# Mutations in a minibinder modelled against an S24 family peptidase

The target was an S24 family peptidase from Gammaproteobacteria, possibly a single domain of the protein.

Target sequence: MLGTIEDKSPILVDVGITDFVDEGAYVFTWLQHLFVKRVQIHDAEHYLLVSDNKSFEPQKARMEDVHFQAKVLGAWNFRKL

Starting binder sequence: MRIEFSELSKETKEKALENLKKHSEELAKAFEELIKSEKGDNAFAGEAIDSDDEPVLLIIFRANGEAWAVEIPLNQ

A model of the two together, with the target as the first chain:
Amino acid sequence: MLGTIEDKSPILVDVGITDFVDEGAYVFTWLQHLFVKRVQIHDAEHYLLVSDNKSFEPQKARMEDVHFQAKVLGAWNFRKL
Amino acid sequence: MRIEFSELSKETKEKALENLKKHSEELAKAFEELIKSEKGDNAFAGEAIDSDDEPVLLIIFRANGEAWAVEIPLNQ
Repeated sequence: MLGTIEDKSPILVDVGITDFVDEGAYVFTWLQHLFVKRVQIHDAEHYLLVSDNKSFEPQKARMEDVHFQAKVLGAWNFRKL
Repeated sequence: MRIEFSELSKETKEKALENLKKHSEELAKAFEELIKSEKGDNAFAGEAIDSDDEPVLLIIFRANGEAWAVEIPLNQ
């Protein structure tokens, strides 16, 4: 399957969540670029930014450099939890 | 980098609408109303790297009291 032709489902986001609350997917800026990725705690000062594509290594980011814009709550084909 | 909804091309808005139609008529209808009304304060966009590490244009818009994001691939 080539990813270049796949349309992704719309995602439900909570733009009122602008801090880390739990492990999950977020919309955030890091190094002046926008991302939609899973975010985990790596250690006391770092997040780990994780791709769903296993070909890409997780990226370690300083917490002070990550600015959350929204938390992903789900995709269209799921009921809102 | 934030892109105002009014700065998006007609082609880009149509691609977003096409994606929404494949998944939800409800969201597609709401997005279509945004296109017709030119209400930029209910939507914005930005170039992003998505959860698969693909470059996308991310469009965030409000529908039915909720916020939704649609991704448009930038690699064509």

All structures and outcomes described here were computed, and none rests on a binding measurement.

## The binder's helices and the edges of its sheet

Design 1 introduced His23Lys + Asp53Trp into the starting binder, the initial baseline. His23, in helix 1, lay against target Asp7, Ser9 and Pro10. Asp53, in strand 2, formed a salt bridge with target Lys37 and contacted target Ser51 and Phe56. With these mutations, predicted affinity held, and the baseline was kept. Lys23 preserved the histidine's packing, while Trp53 rested on target Phe35, Phe56 and Gln59. The larger buried surface may have offset the lost salt bridge.

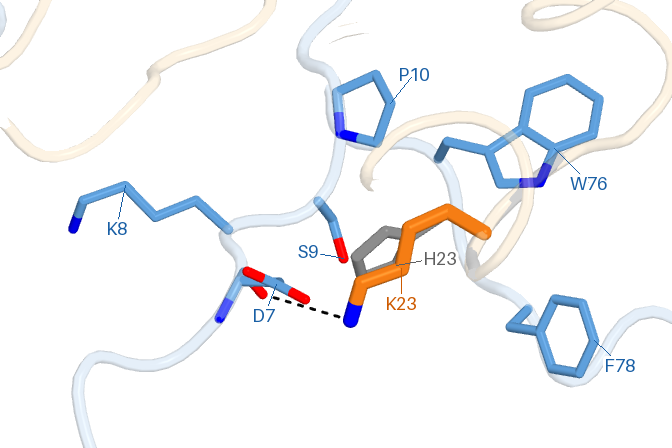
His23Lys beside target Asp7, Lys8, Ser9, Pro10, Trp76 and Phe78, with the old side chain gray, the new one orange and target residues blue. Here and below, any dashes link polar atoms that lie close in one sampled model; the text follows the consensus of the predictions, so the two can differ.

Design 2 carried Leu27Asp + Ala48Gly. Leu27, in helix 2, packed against target Pro10 and Trp76, and Ala48, in strand 1, against target Leu34. Relative to the baseline, the predicted interaction was much weaker. Asp27 made no stable contact, Gly48 only grazed Leu34, and binder Ser24 and Trp68 lost their hold on target Trp76. A carboxylate suits a nonpolar patch poorly and glycine tends to loosen a strand, so either could have contributed.

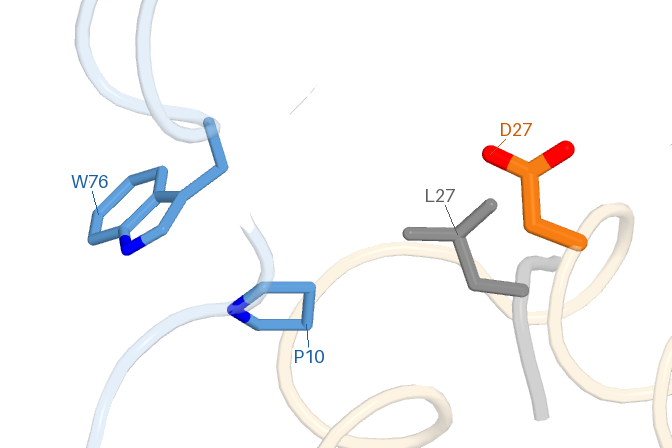
Leu27Asp with target Pro10 and Trp76.

Design 3 combined Asp50Thr + Pro73Arg. Asp50, in strand 1, formed a salt bridge with target Lys8, whereas Pro73, in strand 3, hardly reached target Glu6. Applied to the baseline, the pair was predicted to disfavor binding. Both new side chains merely brushed the target. Neutral threonine could not pair with the charge of Lys8, a plausible cause, although removing the proline may also have mattered.

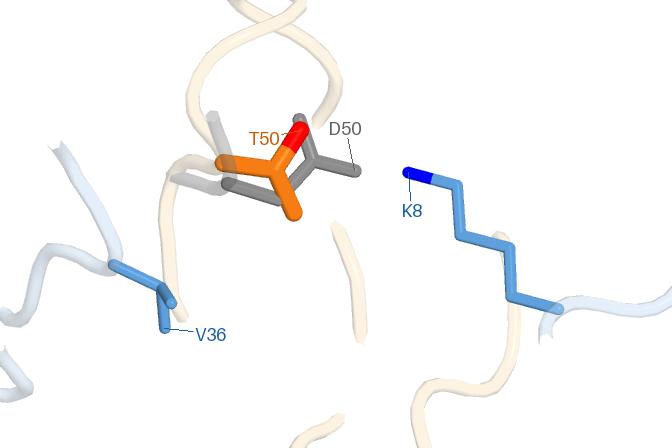
Asp50Thr with target Lys8 and Val36.

Design 4 carried Lys22Arg + Glu66Leu. Lys22, in helix 1, formed a salt bridge with target Asp7. Glu66, in strand 3, lay against target Leu12 and paired with target Lys80. With these mutations, the binder was expected to bind about as well as the baseline, which was retained. Arg22 kept the bridge to Asp7. Leu66 kept the Leu12 contact without the charge pair, and some binder contacts with target Trp76 and Pro10 lapsed, apparently at little net cost.

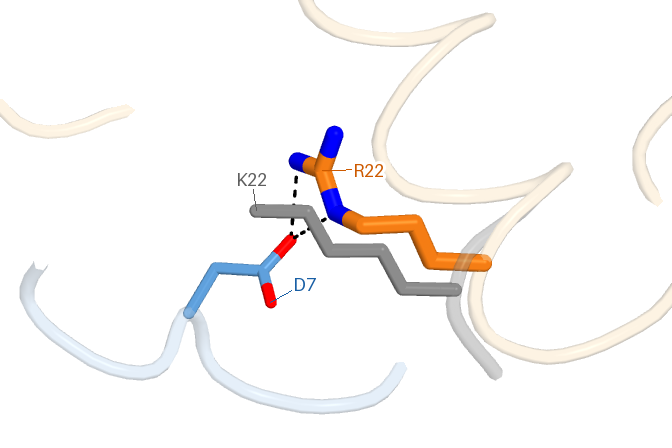
Lys22Arg with target Asp7.

Design 5 introduced His23Arg + Ser51Asn. Besides covering target Asp7, Ser9 and Pro10, His23 made a backbone hydrogen bond to target Trp76. Binder Ser51, in the loop after strand 1, paired with the backbone of target Val36 and Asp52 and also bonded to the Asp52 side chain. The binder bearing both mutations underperformed the baseline in the predictions. Asn51 kept most of these bonds. Arg23 packed against Trp76 in place of Asp7, and binder Leu27 lost target Pro10, suggesting a less snug seat for the helices.

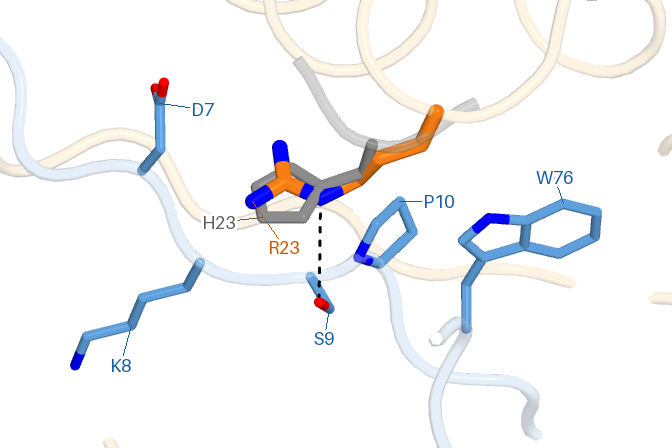
His23Arg with target Asp7, Lys8, Ser9, Pro10 and Trp76.

Design 6 combined Met1Gln + Lys22Arg. Met1, at the binder's N terminus, had no lasting target contact, and Lys22 paired with target Asp7. In this mutant, predicted target binding was enhanced, and both mutations entered the baseline. Gln1 stayed clear of the target, while Arg22 added packing against Asp7 to the salt bridge. The broad guanidinium group may have helped, but the same mutation brought no net gain in design 4, so the contacts did not fully explain the result.

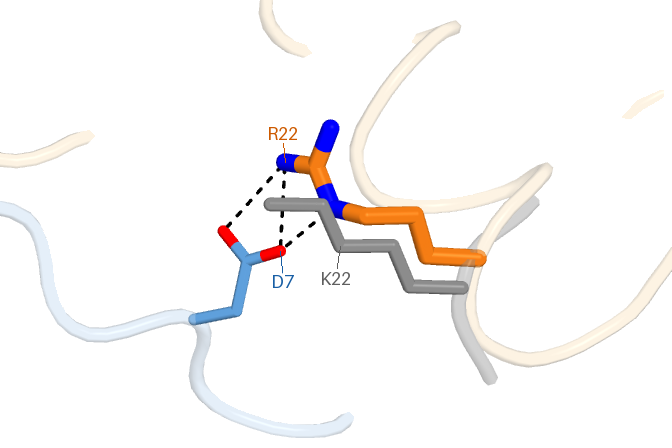
Lys22Arg with target Asp7.

## The binder's sheet and its neighboring loop and helix

Design 7 introduced Glu47Asp + Leu58Arg. Glu47, in strand 1, only skimmed target Leu34, and Leu58, in strand 2, packed against target Val36. With these mutations, predicted affinity fell sharply. The complex could not be modelled reliably, so no new contacts could be assigned. Burying a charge beside Val36 was a likely penalty, though aspartate's poor fit to strands could have added to it.

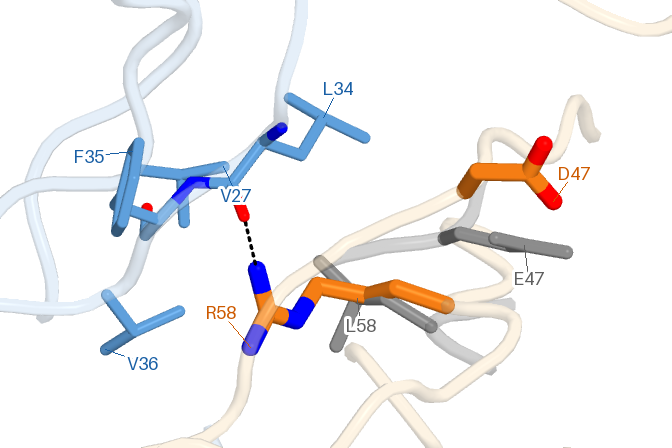
Leu58Arg and Glu47Asp with target Val27, Leu34, Phe35 and Val36.

Design 8 carried Glu47Pro + Ala63His. Glu47 had only its marginal contact with target Leu34, and Ala63, in strand 2, had no persistent contact. Relative to the baseline, the predicted interaction was neither stronger nor weaker, and neither mutation was adopted. Pro47 still only grazed Leu34, and His63 did not engage the target. Both side chains probably contributed little to the interface.

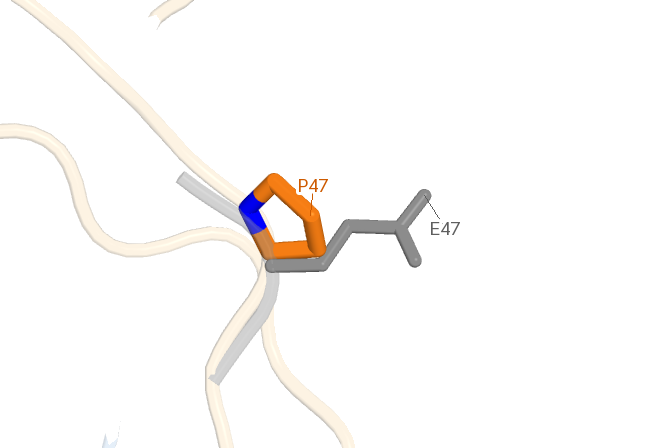
Glu47Pro, with no target residue near enough to be drawn.

Design 9 combined Ala48Gly + Ser51Tyr. Ala48 rested on target Leu34, and the hydroxyl of binder Ser51 bonded to target Asp52. Applied to the baseline, these mutations disfavored binding in the model. Gly48 again gave up most of the Leu34 contact. Tyr51 kept the backbone pairing and leaned on target Val36, but lost the side-chain bond to Asp52. Either loss could have outweighed the added packing.

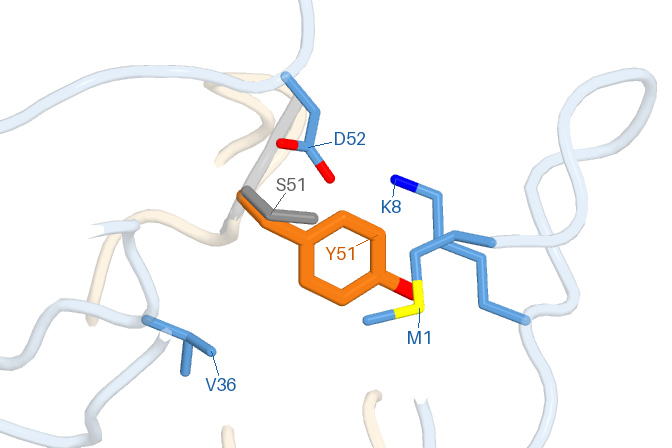
Ser51Tyr with target Met1, Lys8, Val36 and Asp52.

Design 10 carried Asp53Tyr + Glu66Leu. Asp53 engaged target Lys37, Ser51 and Phe56, while Glu66 in this baseline contacted only target Leu12. With both mutations, the binder was predicted to bind far more weakly than the baseline. Leu66 kept the Leu12 contact, and Tyr53 retained only Phe56. Because Glu66Leu had been tolerated in design 4, position 53 was the likelier cause. Tyrosine surrendered the polar contacts without reaching target Phe35 and Gln59 as tryptophan had.

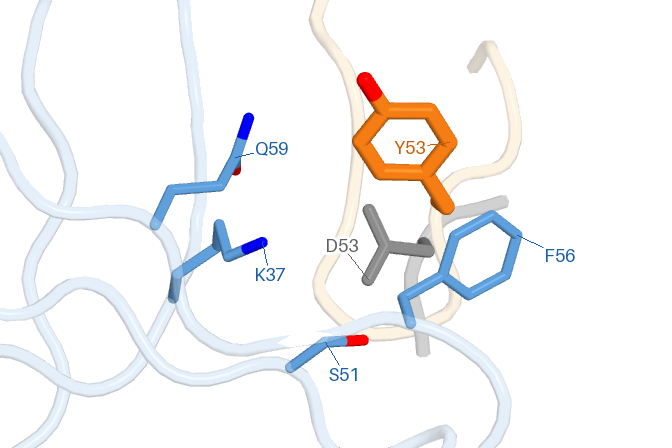
Asp53Tyr with target Lys37, Ser51, Phe56 and Gln59.

Design 11 introduced Glu66Phe + Trp68Val, both in strand 3. Glu66 touched target Leu12, and Trp68 spanned target Pro10, Ile11, Leu12 and Trp76. The binder bearing this pair was predicted to perform like the baseline, which stayed in place. Val68 reached only Trp76, but Phe66 covered both Leu12 and Trp76. The new ring may have supplied some of the nonpolar cover lost with the tryptophan.

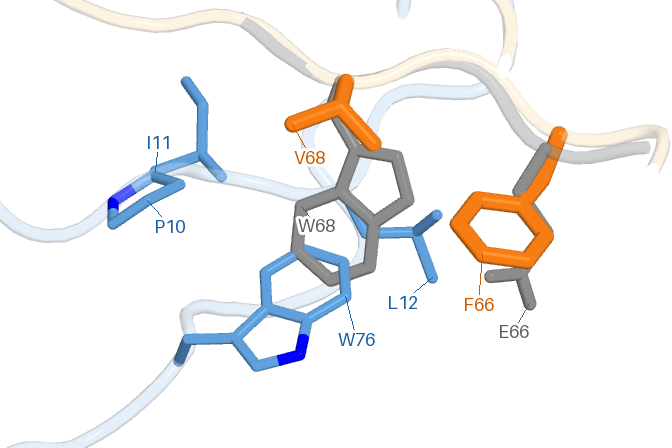
Trp68Val and Glu66Phe with target Pro10, Ile11, Leu12 and Trp76.

Design 12 combined Asn19His + Ala48Gly. Asn19, in helix 1, hydrogen-bonded to the backbone of target Lys8, and Ala48 contacted target Leu34. Predicted target binding was diminished in this mutant. His19 kept the bond to Lys8 and gained contacts with target Asp7, whereas Gly48 again drew away from Leu34. Every design containing Gly48 had fared worse, which implicated the missing methyl group or a looser strand, although the mutation was never tested alone.

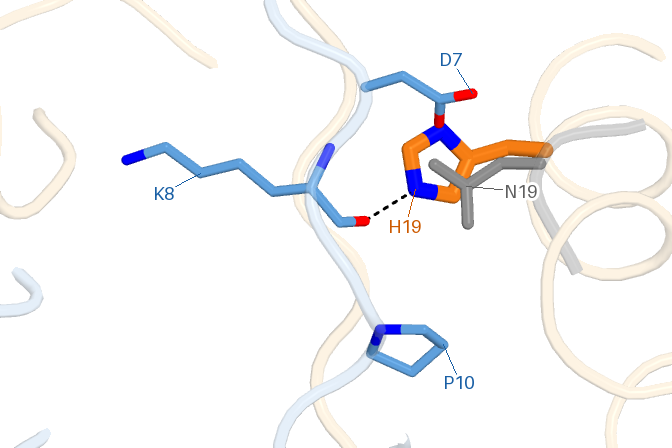
Asn19His with target Asp7, Lys8 and Pro10.

Design 13 introduced Ala48Arg + Ile60Thr. Ala48 sat against target Leu34, while Ile60, in strand 2, made no consistent target contact. When these mutations were put into the binder, predicted affinity dropped steeply, and no dependable binding arrangement emerged. A long, charged side chain may not have fitted the nonpolar site beside Leu34. Threonine at position 60 could also have weakened the binder's own packing.

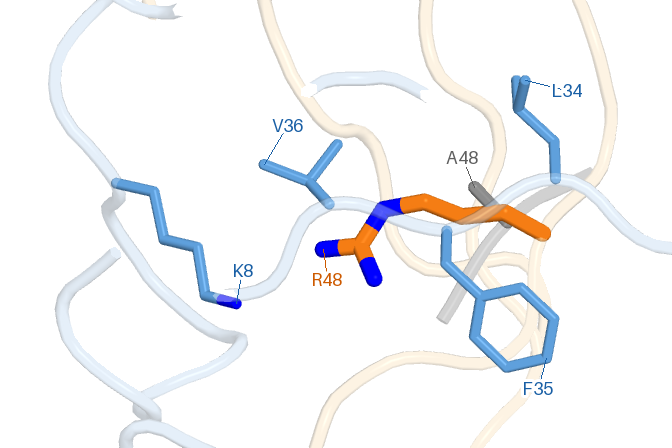
Ala48Arg with target Lys8, Leu34, Phe35 and Val36.

Design 14 carried Glu66Leu + Ala67Tyr, neighbors in strand 3. Glu66 lay against target Leu12, and Ala67 paired with target Val13 through the backbone. Relative to the baseline, the predicted interaction was essentially unchanged, and the pair was set aside. Both contacts persisted, and Tyr67 reached target Val15, while binder Trp68 lost target Pro10. The gain and the loss may have cancelled.

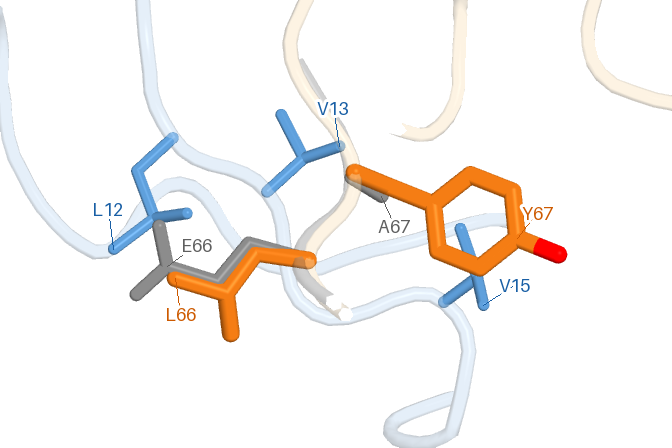
Ala67Tyr and Glu66Leu with target Leu12, Val13 and Val15.

Design 15 combined Gln1Asn + Asp52Thr. Gln1 made no stable contact. Binder Asp52, in the loop between strands 1 and 2, formed a salt bridge with target Lys8 but also lay near the like-charged target Asp52. Applied to the baseline, the pair was computed to be binding-neutral and was not kept. Asn1 just brushed target Gln32, and Thr52 hydrogen-bonded to Lys8. Removing the charge probably traded away an attraction and a repulsion together.

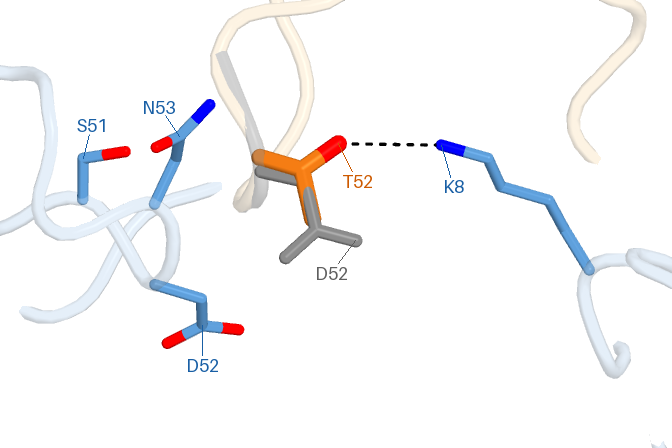
Asp52Thr with target Lys8, Ser51, Asp52 and Asn53.

## The binder's C terminus and its contacts with nonpolar target residues

Design 16 carried Ser24Leu + Gln76Trp. Ser24, in the loop between the helices, touched target Trp76, and the binder's C-terminal Gln76 had no regular contact. With these mutations, the binder was expected to be much weaker than the baseline. Its placement on the target was too uncertain for contacts to explain the loss. Leucine may have crowded the turn beside target Trp76, but an effect of the terminal tryptophan could not be excluded.

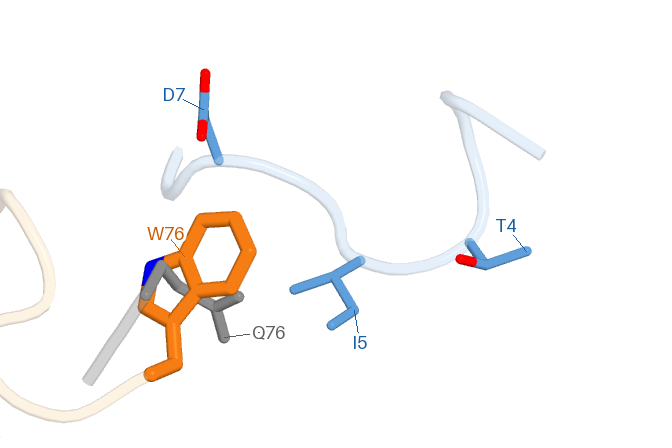
Gln76Trp with target Thr4, Ile5 and Asp7.

Design 17 introduced Gly46Tyr + Ala67Leu. Gly46, in strand 1, scarcely reached target Leu34, and Ala67 bonded to the backbone of target Val13. The binder bearing both mutations was predicted to outperform the baseline and replaced it. Tyr46 packed against Leu34, and Leu67 reached target Val15 while keeping the backbone pairing. Binder Glu26 also gained contact with target Trp76, and binder Ser51 with target Lys8. Added nonpolar burial was a plausible reason, but neither mutation was isolated, and reaching Val15 had not sufficed in design 14.

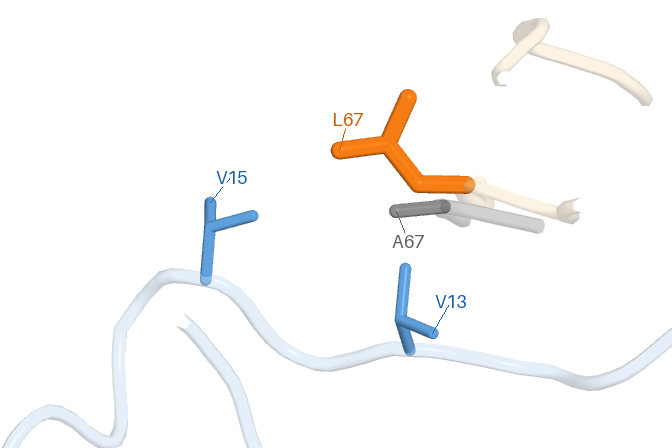
Ala67Leu with target Val13 and Val15.

## The resulting interface

The best design carried Met1Gln + Lys22Arg + Gly46Tyr + Ala67Leu. It was predicted to bind far better than the starting binder, and its interface was modelled with confidence.

Final binder sequence: QRIEFSELSKETKEKALENLKRHSEELAKAFEELIKSEKGDNAFAYEAIDSDDEPVLLIIFRANGELWAVEIPLNQ

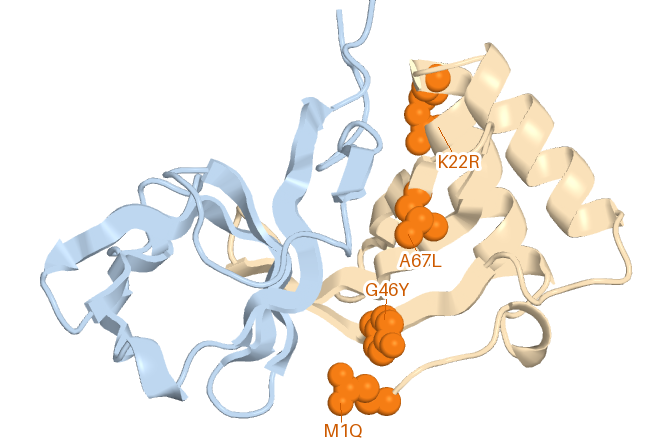
The whole final complex, with the target pale blue, the binder pale orange and the side chains that differ from the start as orange spheres.

The predictions favored a binder that paired with two target strands, through binder Ile49 and Ser51 along target Leu34 and Val36, and binder Leu67 and Ala69 along target Val13 and Ile11. Around this frame they favored nonpolar cover: Tyr46 and a small Ala48 on target Leu34, Leu58 on target Val36, Leu67 on target Val15, and Leu20, Leu27 and Trp68 around target Pro10 and Trp76. Shrinking Trp68 was tolerated alongside Phe66.

At the polar rim, the favored designs had a basic residue at binder position 22 facing target Asp7, acids at 50 and 71 facing target Lys8, and Asp53 facing target Lys37, with tryptophan a tolerated alternative there. Binder positions 24 and 51 appeared to suit small polar side chains, while 52 and 66 could do without their charge.

Because mutations were made in pairs, the cautions remain inferences. The predictions argued against charge at binder positions 27, 48 and 58, glycine at 48, threonine at 50, tyrosine at 53, and larger residues at 24 and 51.